User: One glutamate stands out on this target, the ABM domain-containing protein from Pseudomonadota, because both chains of the starting antibody crowd around it.
Target sequence: MFLLLAELNAAPSATREVENILKGLVEVARSESGNLAYAVHRQQESATAFVLYELYRDRAACNEHLASTPVQQALKRFEHLLAAPPRIVFCDTVAAAGVG
Starting Fv, heavy then light variable domain: VH: QVHLQQSGAELMKPGASVKISCKATGYSETFVFQEWVKQRPGHGLEWLGEIFIVSGTIHYNEKFKGKATFTTDTSSNTAYMQLSSLTSEDSAVYYCSRIDIITFMRYWGQGTSVTVSS VL: DIVMTQATPSIPVTPGESVSISCRSNKSDENSESFQDVYWFLQRPGQSPRLLIFRTSPGRSGVPDRFSGSGSGTAFTLRISRVEAADVGIYFCLQEVDFPKTFGAGTKLELK

Backbone model:
Amino acid sequence: MFLLLAELNAAPSATREVENILKGLVEVARSESGNLAYAVHRQQESATAFVLYELYRDRAACNEHLASTPVQQALKRFEHLLAAPPRIVFCDTVAAAGVG
Amino acid sequence: QVHLQQSGAELMKPGASVKISCKATGYSETFVFQEWVKQRPGHGLEWLGEIFIVSGTIHYNEKFKGKATFTTDTSSNTAYMQLSSLTSEDSAVYYCSRIDIITFMRYWGQGTSVTVSS
Amino acid sequence: DIVMTQATPSIPVTPGESVSISCRSNKSDENSESFQDVYWFLQRPGQSPRLLIFRTSPGRSGVPDRFSGSGSGTAFTLRISRVEAADVGIYFCLQEVDFPKTFGAGTKLELK
């Protein structure tokens, strides 16, 4: 499996809009056969920070998601809504429980 | 560290076509918009359109649809723009630029001068 | 198409002065949200344009704090405090809210 782990830090006035966009991306992921899990979290110690857990069958499935029109539009908006670029880590899964 | 290198200046006759290249070096990511921008003296900057490299999705400025055609060669990390049916109105400096949608970094090529003369 | 107007083609300055460069769009954001997606670019003589200000946010990495953007609705301003000789060139505003993306005609900043 292939993990995309992202930390997004919204500009203070943009937190609600970023959250709404991310909720929409969860819905996009529900229809993607290559996505195994898609979770959006608020960091407990930050009012503006989100953590995204995106698990894919493989790298190709992750790239398909990132290339999709809804994601392209979201990423363009994040340039205007985030305080800084996302921090993204790509990982190969070593072991897992509770996922397909 | 990212560098965009454009092809050299072109002197063209009316009615001809020209193909401008833009080679990217110094990175390996594919989540970028590649754009083309036209600059004429006294006319400022005009956005010609963009291509999302990983998907091949293109948005042309309608004013230049049919005039400009975008292509890419991913194996050489090179984007191309062809200008067809050249007129004096096409005489300009053409810039390529890239917008990385992950890092928010923006990069510009050095420009390619196209001169159309009779 | 959204038209971006920079009414002042040239501004002469003395080093150490503060200056404001104006840009105005012919359309407001049809959504009532504060949608302020205006970029400012500097093109120095013989060089490509480069990004200075992302929206109205100051303090983007690599941009001196003396550069700041502001604006609302259809009116946008780039302010440069304590102008330096290296600040000369042509300043362009850009909107990316709607396709096609459109630039202002530019405002040249030049030393007296």
That glutamate is E79. What surrounds it?

Expert: E79 lies on a target helix that also offers L75, K76, F78 and H80, followed by a greasy loop with L82, A84, P85 and P86. In the starting model, H:R106 forms a salt bridge with E79, L:Y39 hydrogen-bonds to it, and H:F104 packs on it while reaching F78 and the loop. Nearby, H:E50 pairs with the target's K76. Prefixes H: and L: mark binder residues, numbered sequentially along each chain; residues without a prefix belong to the target. Structures and rankings alike come from computation, and no experiment stands behind them.

User: Take H:F104→E in CDR-H3 + L:Y39→R in CDR-L1. Would that binder hold the target more firmly?

Expert: No, less firmly, by prediction, so the starting antibody remains the working design. H:F104 packs on F78, E79, L82, A84, P85 and P86, while L:Y39 hydrogen-bonds to E79 and packs on E79 and H80. The model settles on no reliable placement for either replacement. A likely problem is the new glutamate's negative charge, which suits neither the greasy loop nor the target's E79.

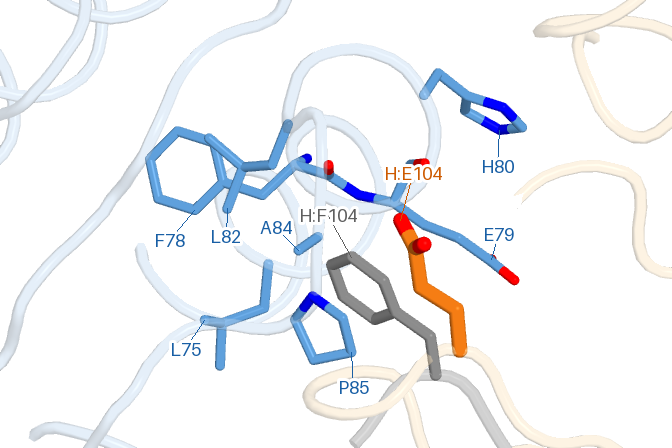
H:F104→E near the target's F78, E79, L82 and P85, laid onto the earlier pose, with the old side chain gray, the new one orange and the target's residues blue. Dashes in these pictures mark polar contacts in a single prediction; the description keeps to bonds found in a majority of the models.

User: Does H:F104→E + L:F35→W, the second edit being in CDR-L1, weaken or strengthen the grip on the target?

Expert: It weakens it, according to the prediction, and the working design is unchanged. L:F35 packs on the target's R77, and H:F104 has the broad greasy contact already described. Neither new side chain can be placed with confidence. Charge in a mostly nonpolar setting may again be the trouble at H:104, but the pair doesn't show what the tryptophan does alone.

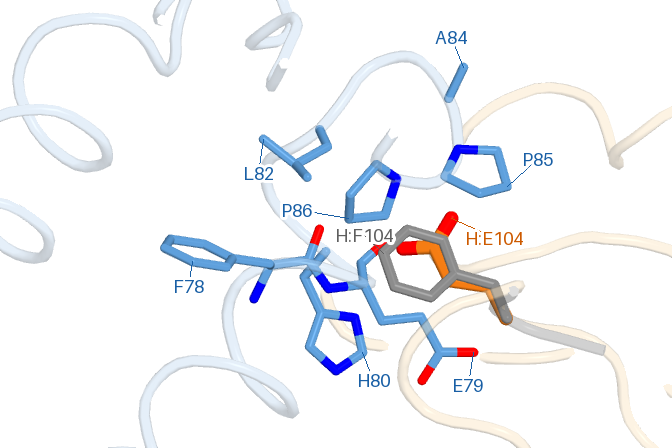
H:F104→E beside the target's F78, E79, L82 and P86, with the variant laid onto the earlier pose.

User: Is H:F31→P in CDR-H1 + H:F104→Y in CDR-H3 harmful or helpful?

Expert: Harmful, apparently, in the computed ranking; the working design stays as it was. H:F31 packs on the target's L66, and H:F104 covers F78 and the loop. The variant's contacts can't be read reliably. Proline is smaller than phenylalanine and lacks its ring, so it may cover L66 less well. Tyrosine keeps a ring but adds a polar hydroxyl, and the two effects can't be separated here.

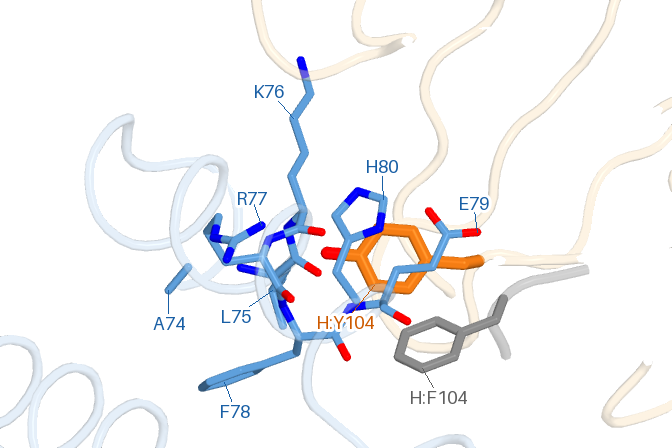
H:F104→Y near the target's L75, F78, E79 and H80, with the variant laid onto the earlier pose.

User: Your verdict on H:F52→Y in CDR-H2 + H:F104→E: a help, a hindrance, or neither?

Expert: A hindrance, as predicted, and it isn't carried forward. H:F52 packs on the target's Q72, while H:F104 sits against the nonpolar loop. Both replacements lack a dependable pose. The buried-looking charge at H:104 is a plausible cause, though this pairing leaves the tyrosine's own effect open.

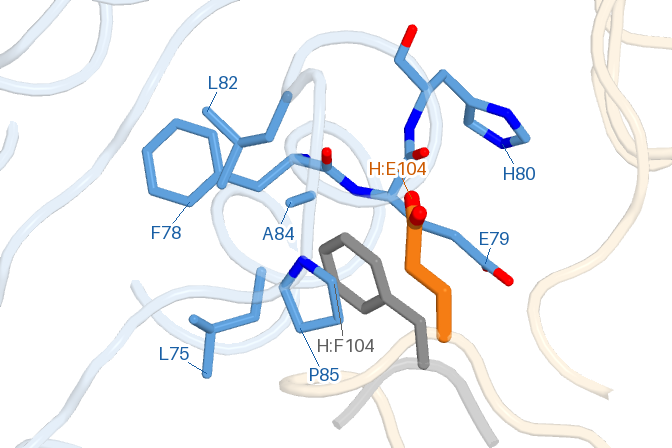
H:F104→E against the target's L75, E79, L82 and A84, with the variant laid onto the earlier pose.

User: Predict the consequence of H:F31→Q + L:F54→R, the latter in the light-chain framework.

Expert: Probably weaker engagement, so the starting antibody is still the working design. H:F31 packs on the target's L66, and L:F54 packs on E79 and H80. The new side chains have no trustworthy placement. Polar glutamine is a poorer match for L66, which may contribute; arginine could in principle suit E79, but the model offers no confident contact to support that.

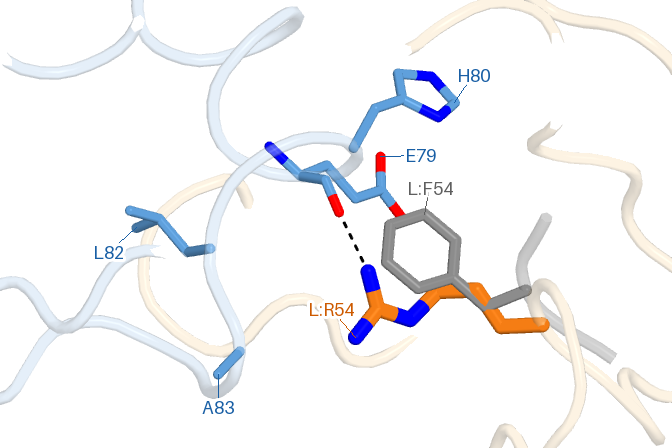
L:F54→R near the target's E79, H80, L82 and A83.

User: Next comes a four-part edit: H:T57→V in CDR-H2, H:I99→K + H:F104→W in CDR-H3, and L:K101→Y in CDR-L3. Would this binder hold on more firmly?

Expert: Yes, much more firmly, by prediction, and all four edits enter the working design. H:I99 only grazed the target's E79; H:K99 forms a salt bridge with it. H:W104 packs on E79, L82, A84 and P85, though it gives up F78 and P86. L:K101 had no steady contact, whereas L:Y101 hydrogen-bonds to K76. H:V57 loses a glancing touch on Q72. Elsewhere, L:R55 gains hydrogen bonds to the backbone of E79 and L82, while H:R106 loses its salt bridge with E79 and L:F54 its packing on H80. Opposite charges at H:K99 and E79 probably help, but no single edit can claim the gain.

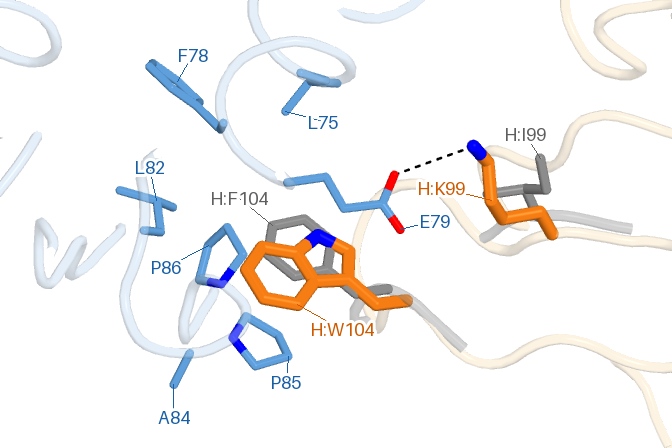
H:F104→W and H:I99→K near the target's E79, L82, A84 and P85.

User: Does H:F52→Y + H:I101→S, in CDR-H2 and CDR-H3, weaken or strengthen the grip?

Expert: Neither; the predicted grip is essentially unchanged, and the working design stays put. H:Y52 still packs on the target's Q72 and adds a hydrogen bond to the backbone of L66. H:S101 still packs on L75, as H:I101 did. The added hydrogen bond may offset the smaller, more polar serine.

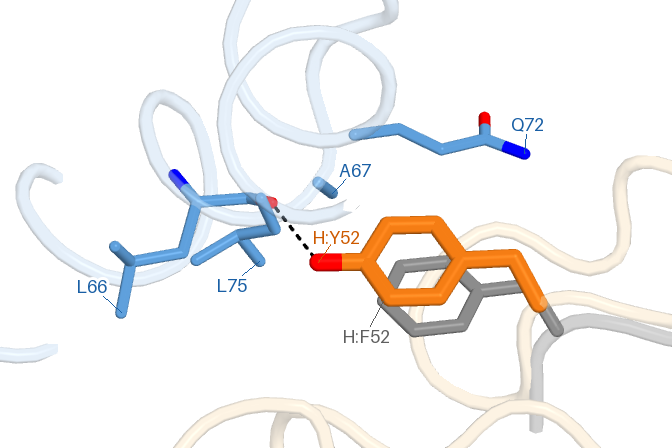
H:F52→Y near the target's L66, A67, Q72 and L75.

User: Is H:F31→V + H:F33→H + H:F52→L, spread over CDR-H1 and CDR-H2, harmful or helpful?

Expert: Harmful, apparently, and by a wide margin in the prediction; none of it is kept. H:V31 still packs on the target's L66. H:F33 packed on Q72 and K76, but H:H33 has only a hydrogen bond to Q72. H:L52 merely grazes A67 and Q72, where H:F52 packed on Q72. The pose shifts, and the salt bridges from H:E50 to K76 and from H:K99 to E79 disappear. L:R55 also loses its bond to the backbone of L82 while gaining one to H80, and H:V54 and L:Q36 pick up packing on N63 and H80. Losing two charge pairs plausibly outweighs those gains.

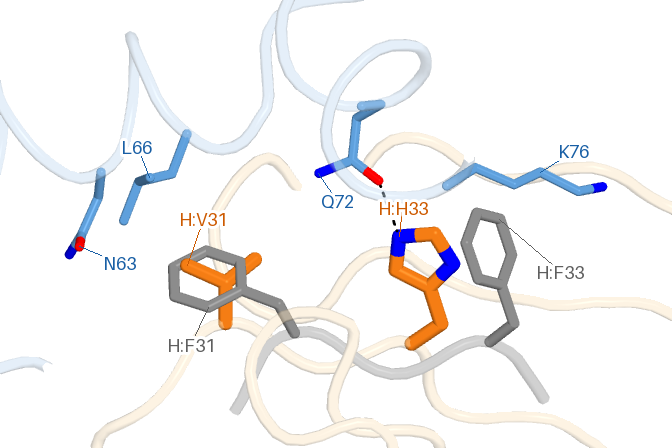
H:F31→V and H:F33→H near the target's N63, L66, Q72 and K76.

User: What about H:T103→I in CDR-H3 + L:D37→S in CDR-L1 + L:F54→E in the framework + L:Y101→H in CDR-L3: a help, a hindrance, or neither?

Expert: A hindrance, and a large one as predicted; the working design is untouched. H:T103 only brushes the target's P85. L:D37 hydrogen-bonds to H80 and packs on it, L:F54 packs on E79, and L:Y101 hydrogen-bonds to K76. None of the four replacements has a reliable pose. Placing a glutamate at L:54, near the target's E79, invites repulsion between like charges, which may be part of the damage.

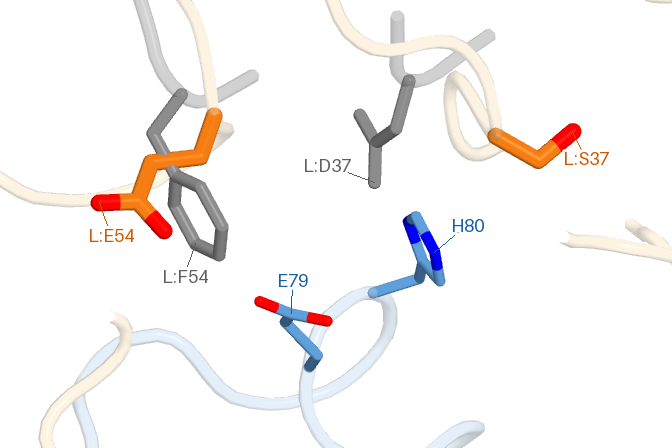
L:D37→S and L:F54→E near the target's E79 and H80.

User: Predict the consequence of H:F52→M + H:I102→F + L:D37→E + L:R60→A, the last in CDR-L2.

Expert: Probably weaker engagement, so nothing changes in the working design. H:M52 keeps its packing on the target's Q72. H:F102 spreads from I88 to L66, L75 and I88. L:E37 still packs on H80 but loses the hydrogen bond that L:D37 made, and L:A60 drops light touches on A83 and P85. H:K99 adds packing on E79. With gains and losses this mixed, the contacts don't clearly explain the result.

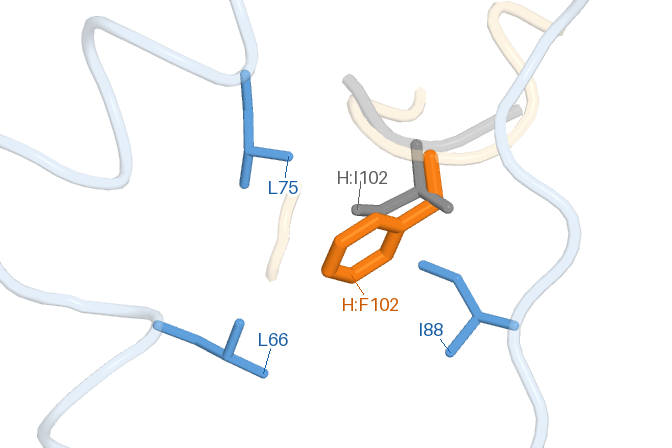
H:I102→F near the target's L66, L75 and I88.

User: Would H:I101→W + H:I102→L, side by side in CDR-H3, give a firmer hold?

Expert: No, a less firm one, by prediction, and both edits are dropped. H:I101 packs on the target's L75; H:W101 reaches L75, P86 and I88. H:L102 packs on I88 just as H:I102 did. H:K99 now also lies near K76, a like charge. Packing grows overall, so the contacts leave the decline largely unexplained.

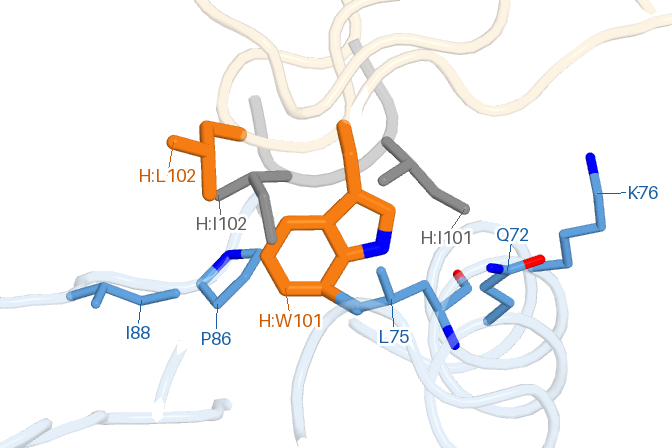
H:I101→W and H:I102→L near the target's L75, K76, P86 and I88.

User: Does H:F31→H + H:F33→L + H:S55→W + H:I102→T weaken or strengthen the binder's grip?

Expert: It weakens it greatly in the prediction, and the working design stands. H:F31 packs on the target's L66, H:F33 on Q72 and K76, and H:I102 on I88, while H:S55 only skims A67 and Q72. No replacement is placed confidently. Histidine and threonine are more polar than the residues they replace, a likely mismatch for L66 and I88, but the four effects remain tangled.

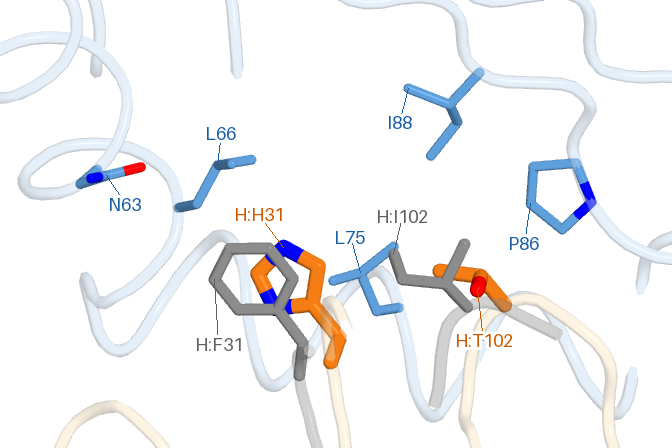
H:F31→H and H:I102→T near the target's L66, L75 and I88.

User: Is H:F33→R in CDR-H1 + H:I101→L in CDR-H3 harmful or helpful?

Expert: Helpful, apparently, on the computed ranking, and both edits join the working design. H:R33 packs on the target's K76 but gives up Q72. H:L101 packs on L75 and K76, where H:I101 reached only L75. Their neighbors spread out too: H:F31 adds L75, and H:F52 adds Q73 and K76. Arginine beside a lysine looks unpromising on charge alone, so the wider packing is the likelier source of the gain.

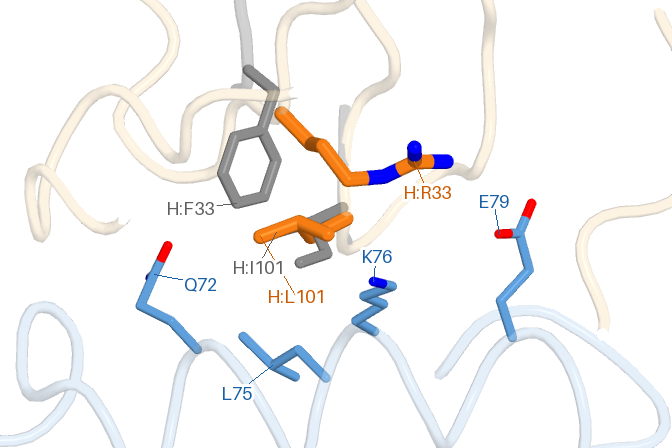
H:F33→R and H:I101→L near the target's Q72, L75, K76 and E79.

User: Your verdict on H:F52→L + H:L101→V + L:F54→I: a help, a hindrance, or neither?

Expert: A hindrance, predicted to be severe, and the working design keeps its phenylalanines and leucine. H:F52 packs on the target's Q72, Q73 and K76; H:L52 keeps only Q72. H:V101 holds L75 but not K76, and L:I54 loses L:F54's packing on E79. The pose shifts, costing H:E50's salt bridge with K76, H:F31's packing on L75 and H:V57's on T69. A new hydrogen bond from the backbone of L:E96 to K76 doesn't make up for this. Three smaller side chains probably cover too little surface.

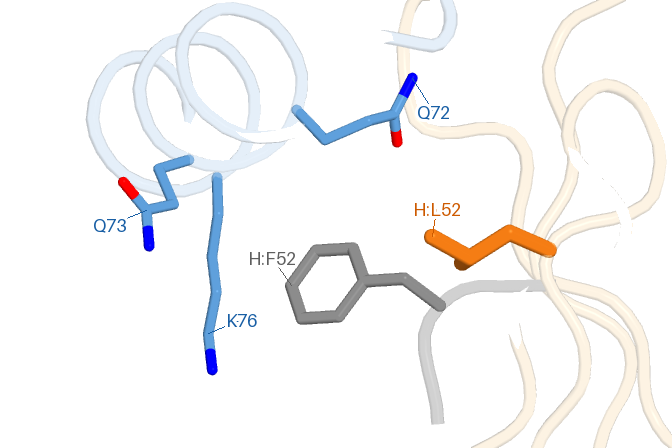
H:F52→L near the target's Q72, Q73 and K76.

User: Predict the consequence of L:F35→I + L:D37→A in CDR-L1 + L:V97→F in CDR-L3.

Expert: Probably stronger engagement, and all three edits are carried forward. L:F35 packs on the target's H80 and L81; L:I35 adds A11 and a backbone-to-backbone hydrogen bond with H80. L:A37 gives up L:D37's hydrogen bond and packing on H80, while residue L:97 has no steady contact before or after. L:N31 gains a hydrogen bond to E17 and H:V54 packs on Q72, though L:E96 loses its backbone hydrogen bond to H80 and H:R33 now sits close to K76's like charge. The additional contacts around L:I35 may outweigh the losses.

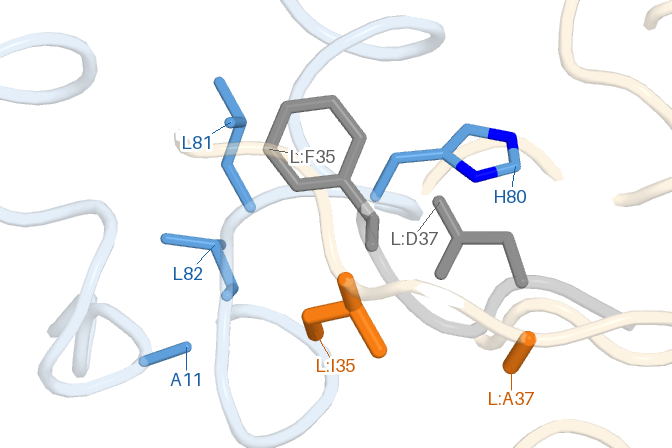
L:F35→I and L:D37→A near the target's A11, H80, L81 and L82.

User: Which design ranks best overall?

Expert: The one just formed, predicted to be far better than the starting antibody. It combines H:F33→R, H:T57→V, H:I99→K, H:I101→L and H:F104→W with L:F35→I, L:D37→A, L:V97→F and L:K101→Y.
Best design, heavy then light variable domain: VH: QVHLQQSGAELMKPGASVKISCKATGYSETFVRQEWVKQRPGHGLEWLGEIFIVSGVIHYNEKFKGKATFTTDTSSNTAYMQLSSLTSEDSAVYYCSRKDLITWMRYWGQGTSVTVSS VL: DIVMTQATPSIPVTPGESVSISCRSNKSDENSESIQAVYWFLQRPGQSPRLLIFRTSPGRSGVPDRFSGSGSGTAFTLRISRVEAADVGIYFCLQEFDFPYTFGAGTKLELK

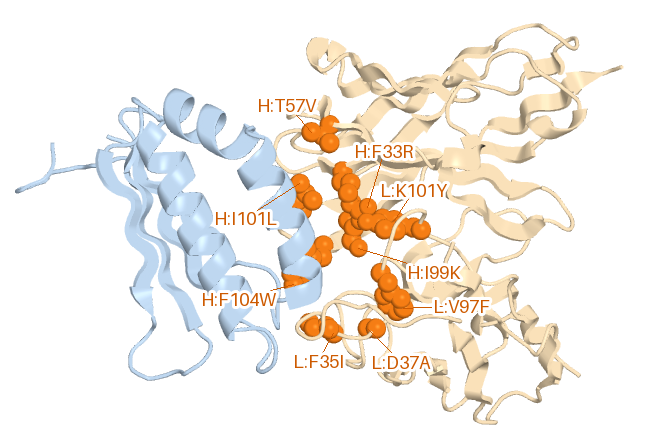
The whole final complex, with the target pale blue, the binder pale orange and the side chains that differ from the start shown as orange spheres.

User: So what does this target want from a binder?

Expert: The predictions favor a large aromatic at H:104 against E79 and the L82 to P86 loop. Tryptophan ranks well there in company with other edits, while every combination with glutamate or tyrosine falls behind. They also favor charge pairing along the helix: H:K99 with E79, and H:E50 with K76, a bridge missing from both designs whose pose shifts.

Around L66, L75 and Q72, phenylalanine at H:31 and H:52 looks worth keeping. Every replacement at H:31 comes in a losing combination, as do leucine and methionine at H:52; tyrosine there is neutral in one pairing. Leucine at H:101 and isoleucine at H:102 suit L75 and I88, and bulkier side chains there bring no predicted gain. H:R33 is acceptable in context, despite its charge.

On the light chain, L:F54 and L:Y39 pack on E79 and H80, L:Y101 hydrogen-bonds to K76, and L:R55 reaches the backbone of E79, L82 and A83. L:I35 covers A11, H80 and L81. L:D37 seems dispensable, since alanine appears there in the best design. What to avoid is negative charge facing E79 or the greasy loop, and trimming several packing residues at once. Most edits were tested together, so these are leanings for single positions, not proofs.